# Designing a minibinder against HpxZ

The target is the oxalurate catabolism protein HpxZ.

Target sequence: MNTEEINRPDVLDAVTAAFNRYEQALTGNDIAVLDALFWHDARTVRLGAGENLYGIDEIRAFRAARPSAGLDRTLQNTVITTFGDAFAVCSTEFTRAGTEKIGRQQQTWVKFPSGWRIVAAQVSLMS

Starting binder sequence: NAYEDYTEEQLEEAMDVILLNFERNRDQYSTPESEAAYRRLVELHRRFKAGERSEEFLQEIRDALAWFYDNVGIGKYPG

A model of the two together, with the target as the first chain:
Amino acid sequence: MNTEEINRPDVLDAVTAAFNRYEQALTGNDIAVLDALFWHDARTVRLGAGENLYGIDEIRAFRAARPSAGLDRTLQNTVITTFGDAFAVCSTEFTRAGTEKIGRQQQTWVKFPSGWRIVAAQVSLMS
Amino acid sequence: NAYEDYTEEQLEEAMDVILLNFERNRDQYSTPESEAAYRRLVELHRRFKAGERSEEFLQEIRDALAWFYDNVGIGKYPG
Repeated sequence: MNTEEINRPDVLDAVTAAFNRYEQALTGNDIAVLDALFWHDARTVRLGAGENLYGIDEIRAFRAARPSAGLDRTLQNTVITTFGDAFAVCSTEFTRAGTEKIGRQQQTWVKFPSGWRIVAAQVSLMS
Repeated sequence: NAYEDYTEEQLEEAMDVILLNFERNRDQYSTPESEAAYRRLVELHRRFKAGERSEEFLQEIRDALAWFYDNVGIGKYPG
């Protein structure tokens, strides 16, 4: 991959918009948008701070089952990197009111004909 | 209680999700307390499937689910 294909402005802008739409949906508890932004496939993986979810069906059940409380968070040190026109990694730190622990989240995004989708995600807390 | 407003259908779904995740990742969660909570939730799930629906019973489920949320952290960081 040529270095000029990394962070092409148009691709970076599109992924940044998708990342921000995800964050708005998360903090607004918009389960339909969160589901739409995940890849609808048995191979999609989300490794959470308290749960490991394999495939879109488990991710969807998790979103439906979890409490709506405690969704507000503030992001820090967000890094978005795109590689060509169909692959990206989004990384961020986060904090929540009522906890001193720093959270970290990484998402792997792939562009499908229908748009950008998360194909893998991880959330962890620093101890 | 994070589950206070849950409908019966939401409570069933939440029990299914917590049981699946505990069983899959048991080695990471297992303590004497979490194993006892797990056995309690399995029993509540069985009674729910058998048709039990009193308000006192549903509150037992909410309290059992809240224990996992507070002490194991399943569902706590939804990012």

All structures and changes in binding described here come from computation, not from experiment.

## Step 1: N21Q

The binder's N21, in helix 1, lies against target E51 and hydrogen-bonds to the backbone of target N52. With glutamine here, the modelled interaction gets stronger, and this variant becomes the parent, the design on which further substitutions are made.

Q21 keeps the same contacts, perhaps reaching them more comfortably with its extra methylene. The binder's tail also shifts: P78 replaces Y77 against target R96, and Y77 releases target R46 and F94.

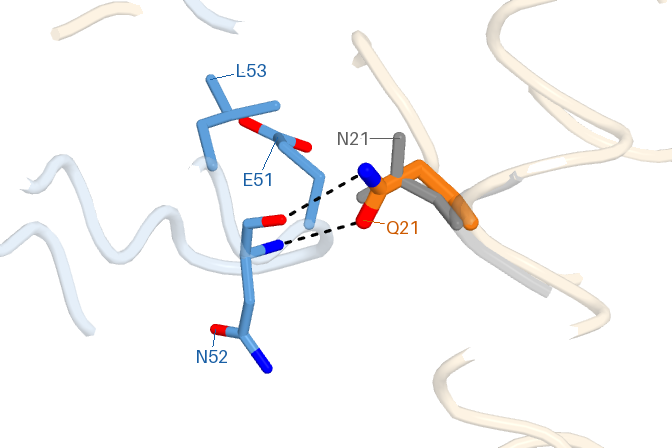
N21Q beside target E51, N52 and L53, with the old side chain gray, the new one orange and target residues blue. Dashes in these pictures mark polar contacts in a single prediction; the discussion ignores those that don't recur across predictions.

## Step 2: Y77W and G79L

In the binder's tail, Y77 rests on target A49 and L125, while the backbone of the terminal G79 hydrogen-bonds to target Y22, R63 and Q105. Enlarging both weakens the predicted interaction, so the parent stays.

W77 additionally reaches target F94 and R96. L79 settles against target residues including L53 and F62 but gives up the bonds to Y22 and Q105. Trading polar anchoring for bulk may be costly, though neither substitution is tested alone.

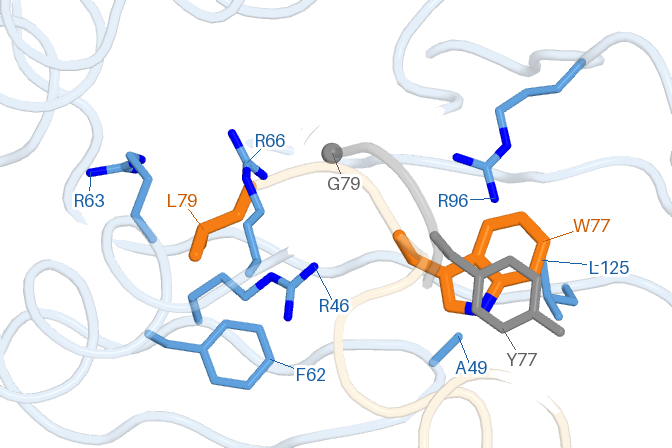
G79L and Y77W among target R46, A49, F62, R63, R66, R96 and L125.

## Step 3: V17F and Y77F

Phenylalanine replaces both binder V17, which meets target A61, F62 and A65 from helix 1, and binder Y77, beside target A49 and L125. The modelled interaction gets weaker, and the pair is dropped.

F17 extends to target E51 and L53, and F77 to target F94 and R96, but binder R24 loses its hydrogen bond to target N52. A bulky ring at position 17 might displace the helix. Additional contacts need not mean a better fit.

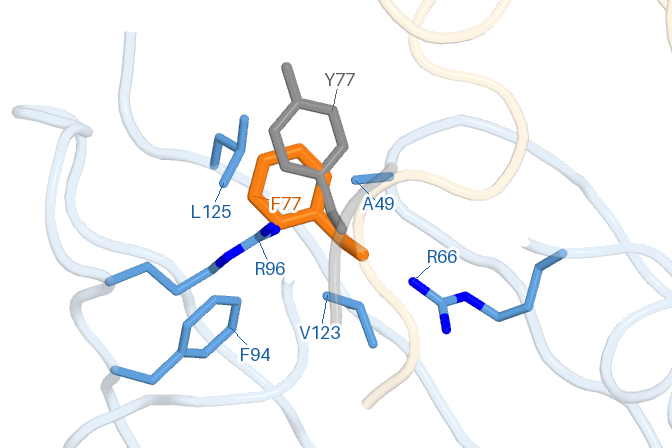
Y77F with target A49, R66, F94, R96, V123 and L125.

## Step 4: Y3I and I74Q

These substitutions affect loops at opposite ends of the binder chain, where Y3 leans on target P67 and I74 grazes target G50 and E51. Predicted binding is far weaker, and neither is kept.

The variant cannot be placed reliably on the target, so its contacts are unknown. Removing a ring from the proline could matter, as could making position 74 polar.

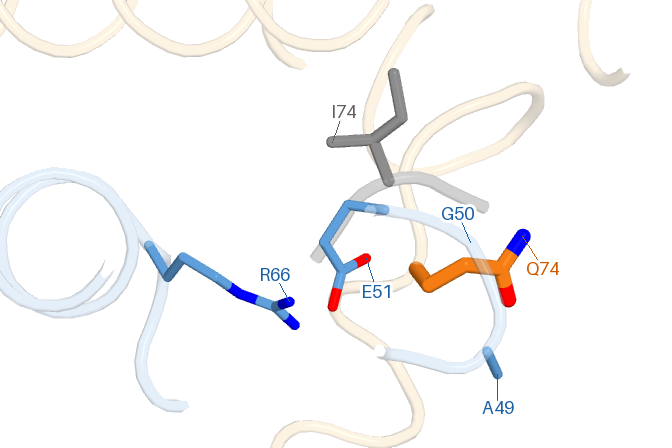
I74Q near target A49, G50, E51 and R66.

## Step 5: E13I

Binder E13, in helix 1, only brushes target A64 and A65. Isoleucine leaves the modelled interaction about the same, and the parent is retained.

I13 does nestle against target A61 and A65. A nonpolar side chain suits these alanines, but the small patch apparently offers little by itself.

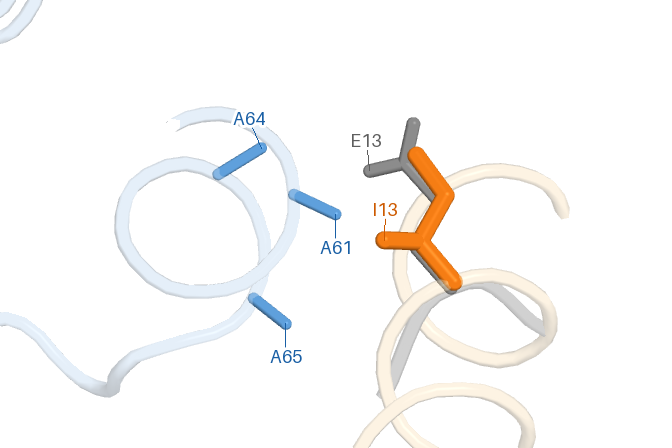
E13I beside target A61, A64 and A65.

## Step 6: V17L, Q21T and G73Y

In the parent, V17 sits against target A61, F62 and A65, Q21 engages target E51 and N52, and the loop residue G73 skims target G50 and E51. Changing all three makes the computed interaction much weaker, so the parent stands.

L17 loses target A61, T21 loses the bond to target N52, and Y73 remains peripheral. Binder G75 also releases target R66. Threonine may be too short to do glutamine's job, although the individual effects cannot be separated.

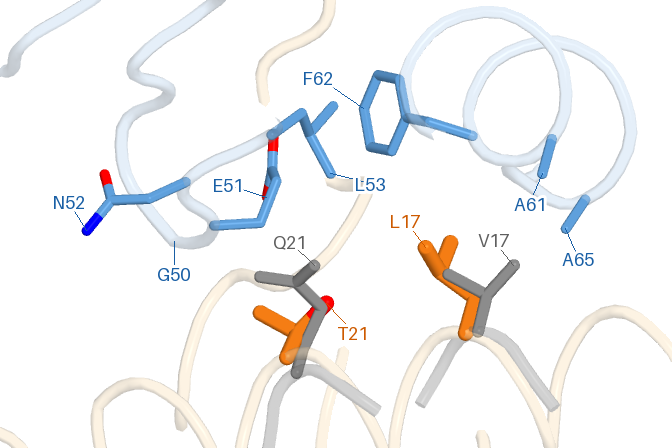
V17L and Q21T with target G50, E51, N52, L53, A61, F62 and A65.

## Step 7: R24S

From helix 1, binder R24 forms a salt bridge with target E58, lies against target Y54 and hydrogen-bonds to the backbone of target N52. Serine alone causes a large drop in predicted binding and is discarded.

No dependable bound arrangement emerges. Serine has neither arginine's reach nor its charge, which suggests that R24 anchors the helix.

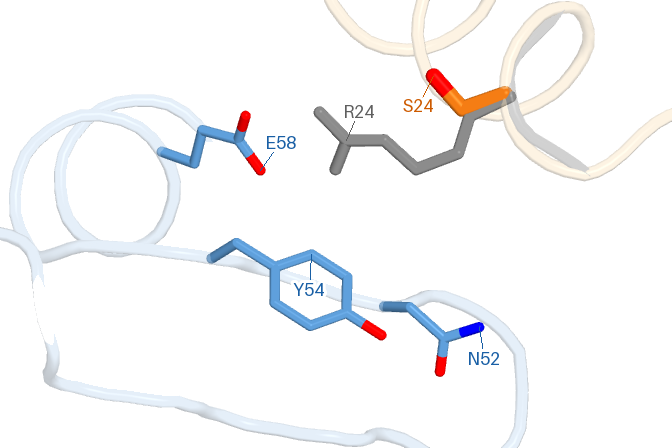
R24S laid onto the parent's pose, with target N52, Y54 and E58.

## Step 8: K76I

K76, in the binder's tail, hydrogen-bonds to target R96 through its backbone. The modelled interaction weakens with isoleucine, so lysine stays.

The backbone bond survives, and binder P78 even gains contact with target L26. The contacts do not explain the loss.

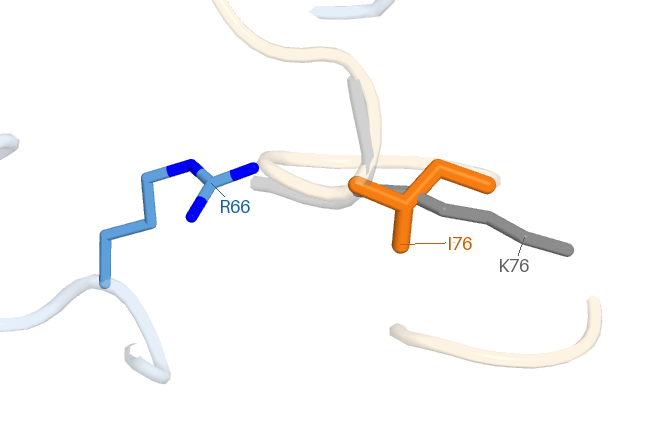
K76I near target R66.

## Step 9: K76L

Leucine now replaces the same binder lysine, whose backbone bonds to target R96. Predicted binding is essentially unchanged, and the substitution is not adopted.

That bond again persists. Binder Y69 gains a hydrogen bond to target R66 and binder Y77 regains target R46 and F94, while binder P78 leaves target R96. Since leucine is tolerated, the charge seems dispensable. Isoleucine's branching next to the backbone may be what suits this loop poorly.

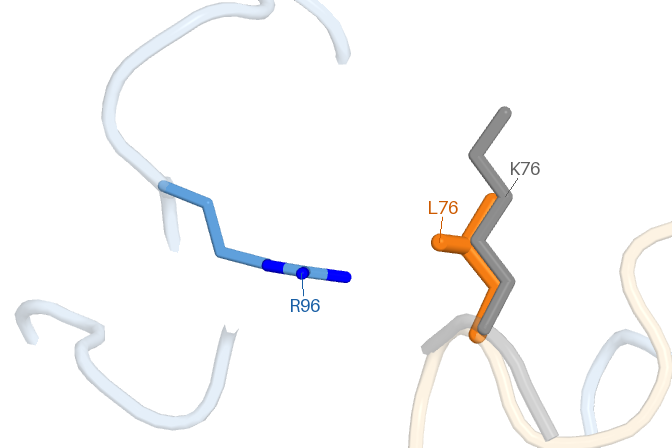
K76L near target R96.

## Step 10: R24P and I74F

Proline replaces binder R24, the partner of target N52, Y54 and E58, while phenylalanine replaces binder I74, at the edge of target G50 and E51. The result is a far weaker modelled interaction, and both are rejected.

The binder's placement is uncertain. Proline removes arginine's chemistry and tends to disrupt helices, so it could account for the result, in line with step 7. I74F may contribute too.

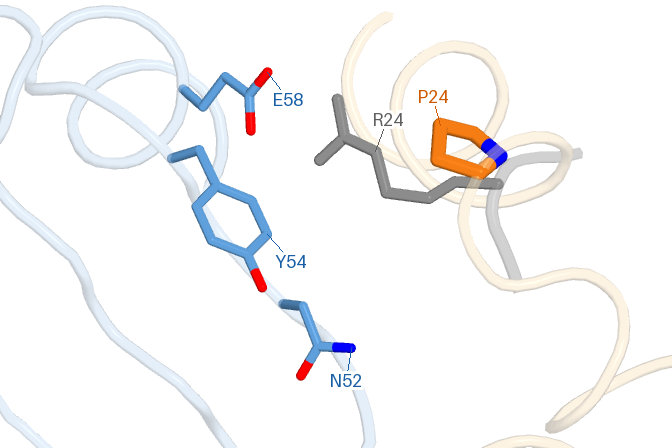
R24P with target N52, Y54 and E58.

## Step 11: A14L and K76L

Binder A14, in helix 1, makes marginal contact with target A65, and the backbone of binder K76 bonds to target R96. With leucine at both positions, predicted binding falls sharply, and the parent is kept.

There is no trustworthy pose to inspect. K76L alone is neutral, so suspicion falls on A14L, or on the combination. Position 14 may lack room for a large side chain.

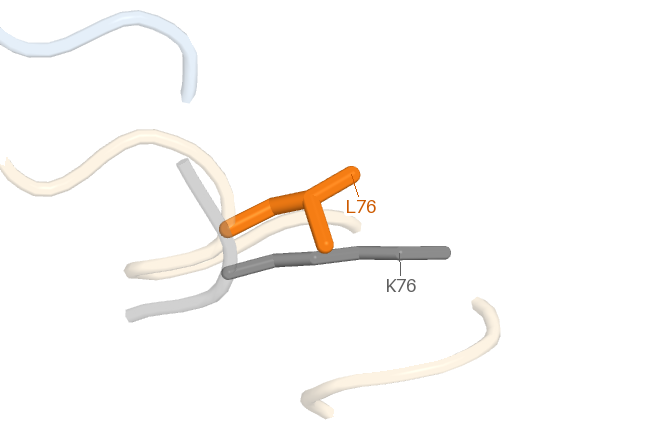
K76L, with no target residue close enough to be drawn.

## Step 12: I74H

Binder I74, which scarcely meets target G50 and E51, now changes alone. Histidine makes the modelled interaction much weaker and is not carried forward.

H74 lies loosely near target R66 and L125. Its neighbour G75 loses its backbone bonds to target E51 and R66, and binder L20 leaves target E58. Isoleucine probably helps hold the loop in shape, showing how a residue can matter with little direct contact.

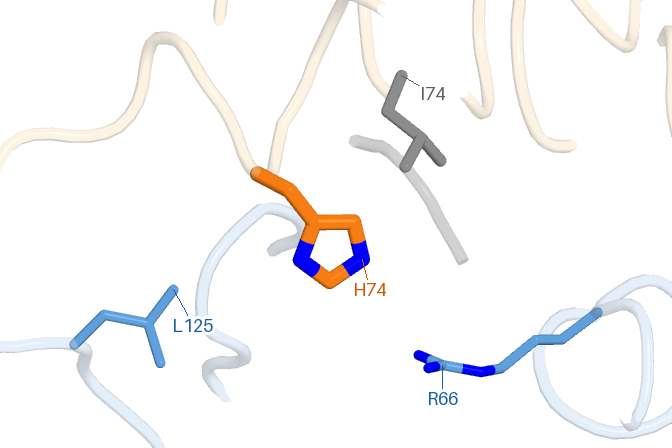
I74H near target R66 and L125, with the old binder laid onto the new pose.

## Step 13: A2M and G75D

Binder A2 touches target P67 from the N-terminal loop, and binder G75 offers its backbone to target E51 and R66. The computed interaction gets weaker with this pair, leaving the parent in place.

M2 still touches target P67. D75 presses against target F62 and R66, but the backbone bonds are gone. Although aspartate could complement an arginine, glycine's flexibility may matter more here. An effect of A2M cannot be excluded.

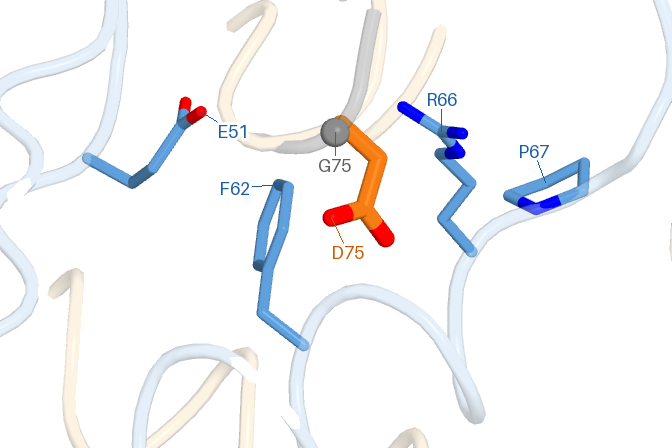
G75D among target E51, F62, R66 and P67.

## Step 14: Y3I, Q21T and P78E

The parent's Y3 contacts target P67, its Q21 meets target E51 and N52, and its P78 nests among target L71, R73, F94 and R96. Together the substitutions greatly weaken predicted binding, and all are dropped.

The model finds no convincing placement. Glutamate might pair with the nearby arginines, but it sacrifices proline's rigid, nonpolar ring. Y3I and Q21T each appear in earlier unfavorable combinations, so the cause remains unresolved.

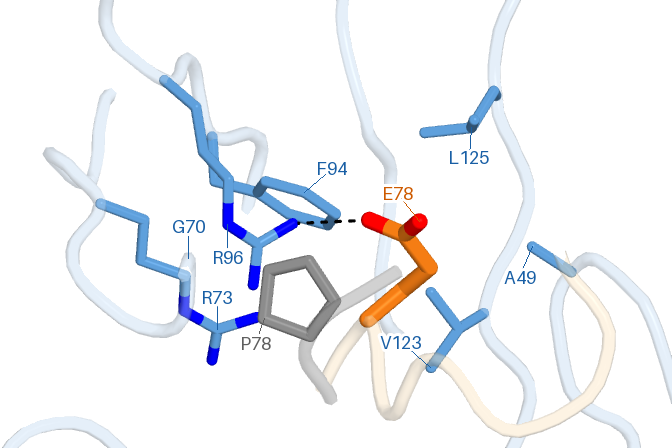
P78E among target A49, G70, R73, F94, R96, V123 and L125.

## Step 15: Y3F, Y6H and E13I

Near the binder's N-terminus, Y3 rests on target P67, Y6 touches target A65 and bonds to the backbone of target A65 and R66, and E13 grazes target A64 and A65. The modelled interaction gets stronger, and all three substitutions enter the parent.

F3 keeps a ring on the proline, H6 retains only the bond to target A65, and I13 covers target A61 and A65. Binder V17 leaves target A65, while binder Q10 gains a bond to the backbone of target A64. Because E13I alone is neutral, the gain probably involves the aromatic substitutions, possibly in cooperation with it.

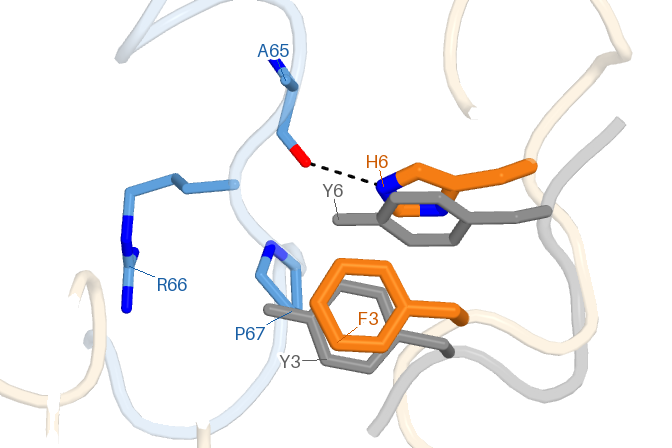
Y6H and Y3F beside target A65, R66 and P67.

## Step 16: I18V and Y29Q

In binder helix 1, I18 has no stable contact with the target, while Y29 hydrogen-bonds to the backbone of target G50. Predicted binding strengthens, and both substitutions are kept.

Q29 only brushes target G50, and V18 still has no steady partner. Backbone bonds seen in earlier models return, from binder K76 to target R96 and from binder Y77 to target R66. The benefit may come indirectly from a better seated tail, and neither substitution can be credited alone.

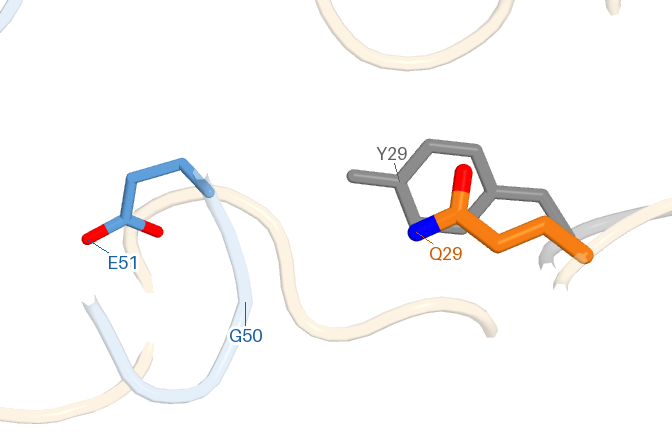
Y29Q near target G50 and E51.

## The final design and what HpxZ wants

The best design comes from step 16 and carries Y3F, Y6H, E13I, I18V, N21Q and Y29Q. Its modelled interaction is far stronger than the starting design's, and its interface is confidently predicted.

Final sequence: NAFEDHTEEQLEIAMDVVLLQFERNRDQQSTPESEAAYRRLVELHRRFKAGERSEEFLQEIRDALAWFYDNVGIGKYPG

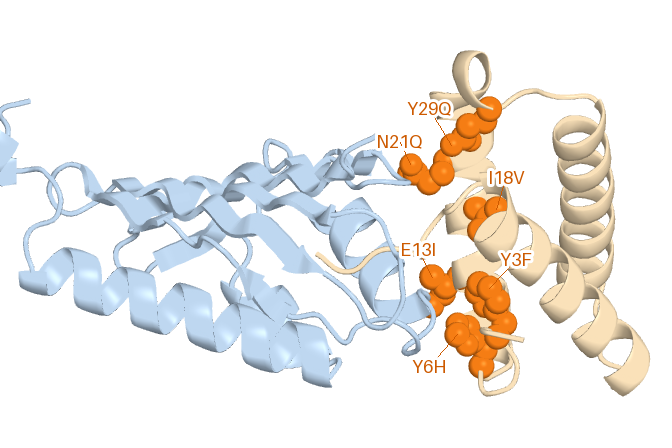
The final complex, with the target pale blue, the binder pale orange and side chains that differ from the start as orange spheres.

Along binder helix 1, the predictions favor arginine at 24 for target N52, Y54 and E58, glutamine at 21 for the backbone of target N52, and a compact valine at 17 against target A61 and F62. They also favor, as a group, phenylalanine at 3 on target P67, histidine at 6 bonding to target A65, and isoleucine at 13 over the target's alanines.

In the binder's tail, they favor isoleucine at 74, glycines at 75 and 79 for backbone hydrogen bonds, tyrosine at 77 against target A49 and L125, and proline at 78 against target L71 and F94.

The clearest things to avoid are a short, neutral residue at 24, histidine at 74 and isoleucine at 76. Extra bulk at 14, 17, 75 or 79 and threonine at 21 also look unfavorable, though that evidence comes only from combined substitutions.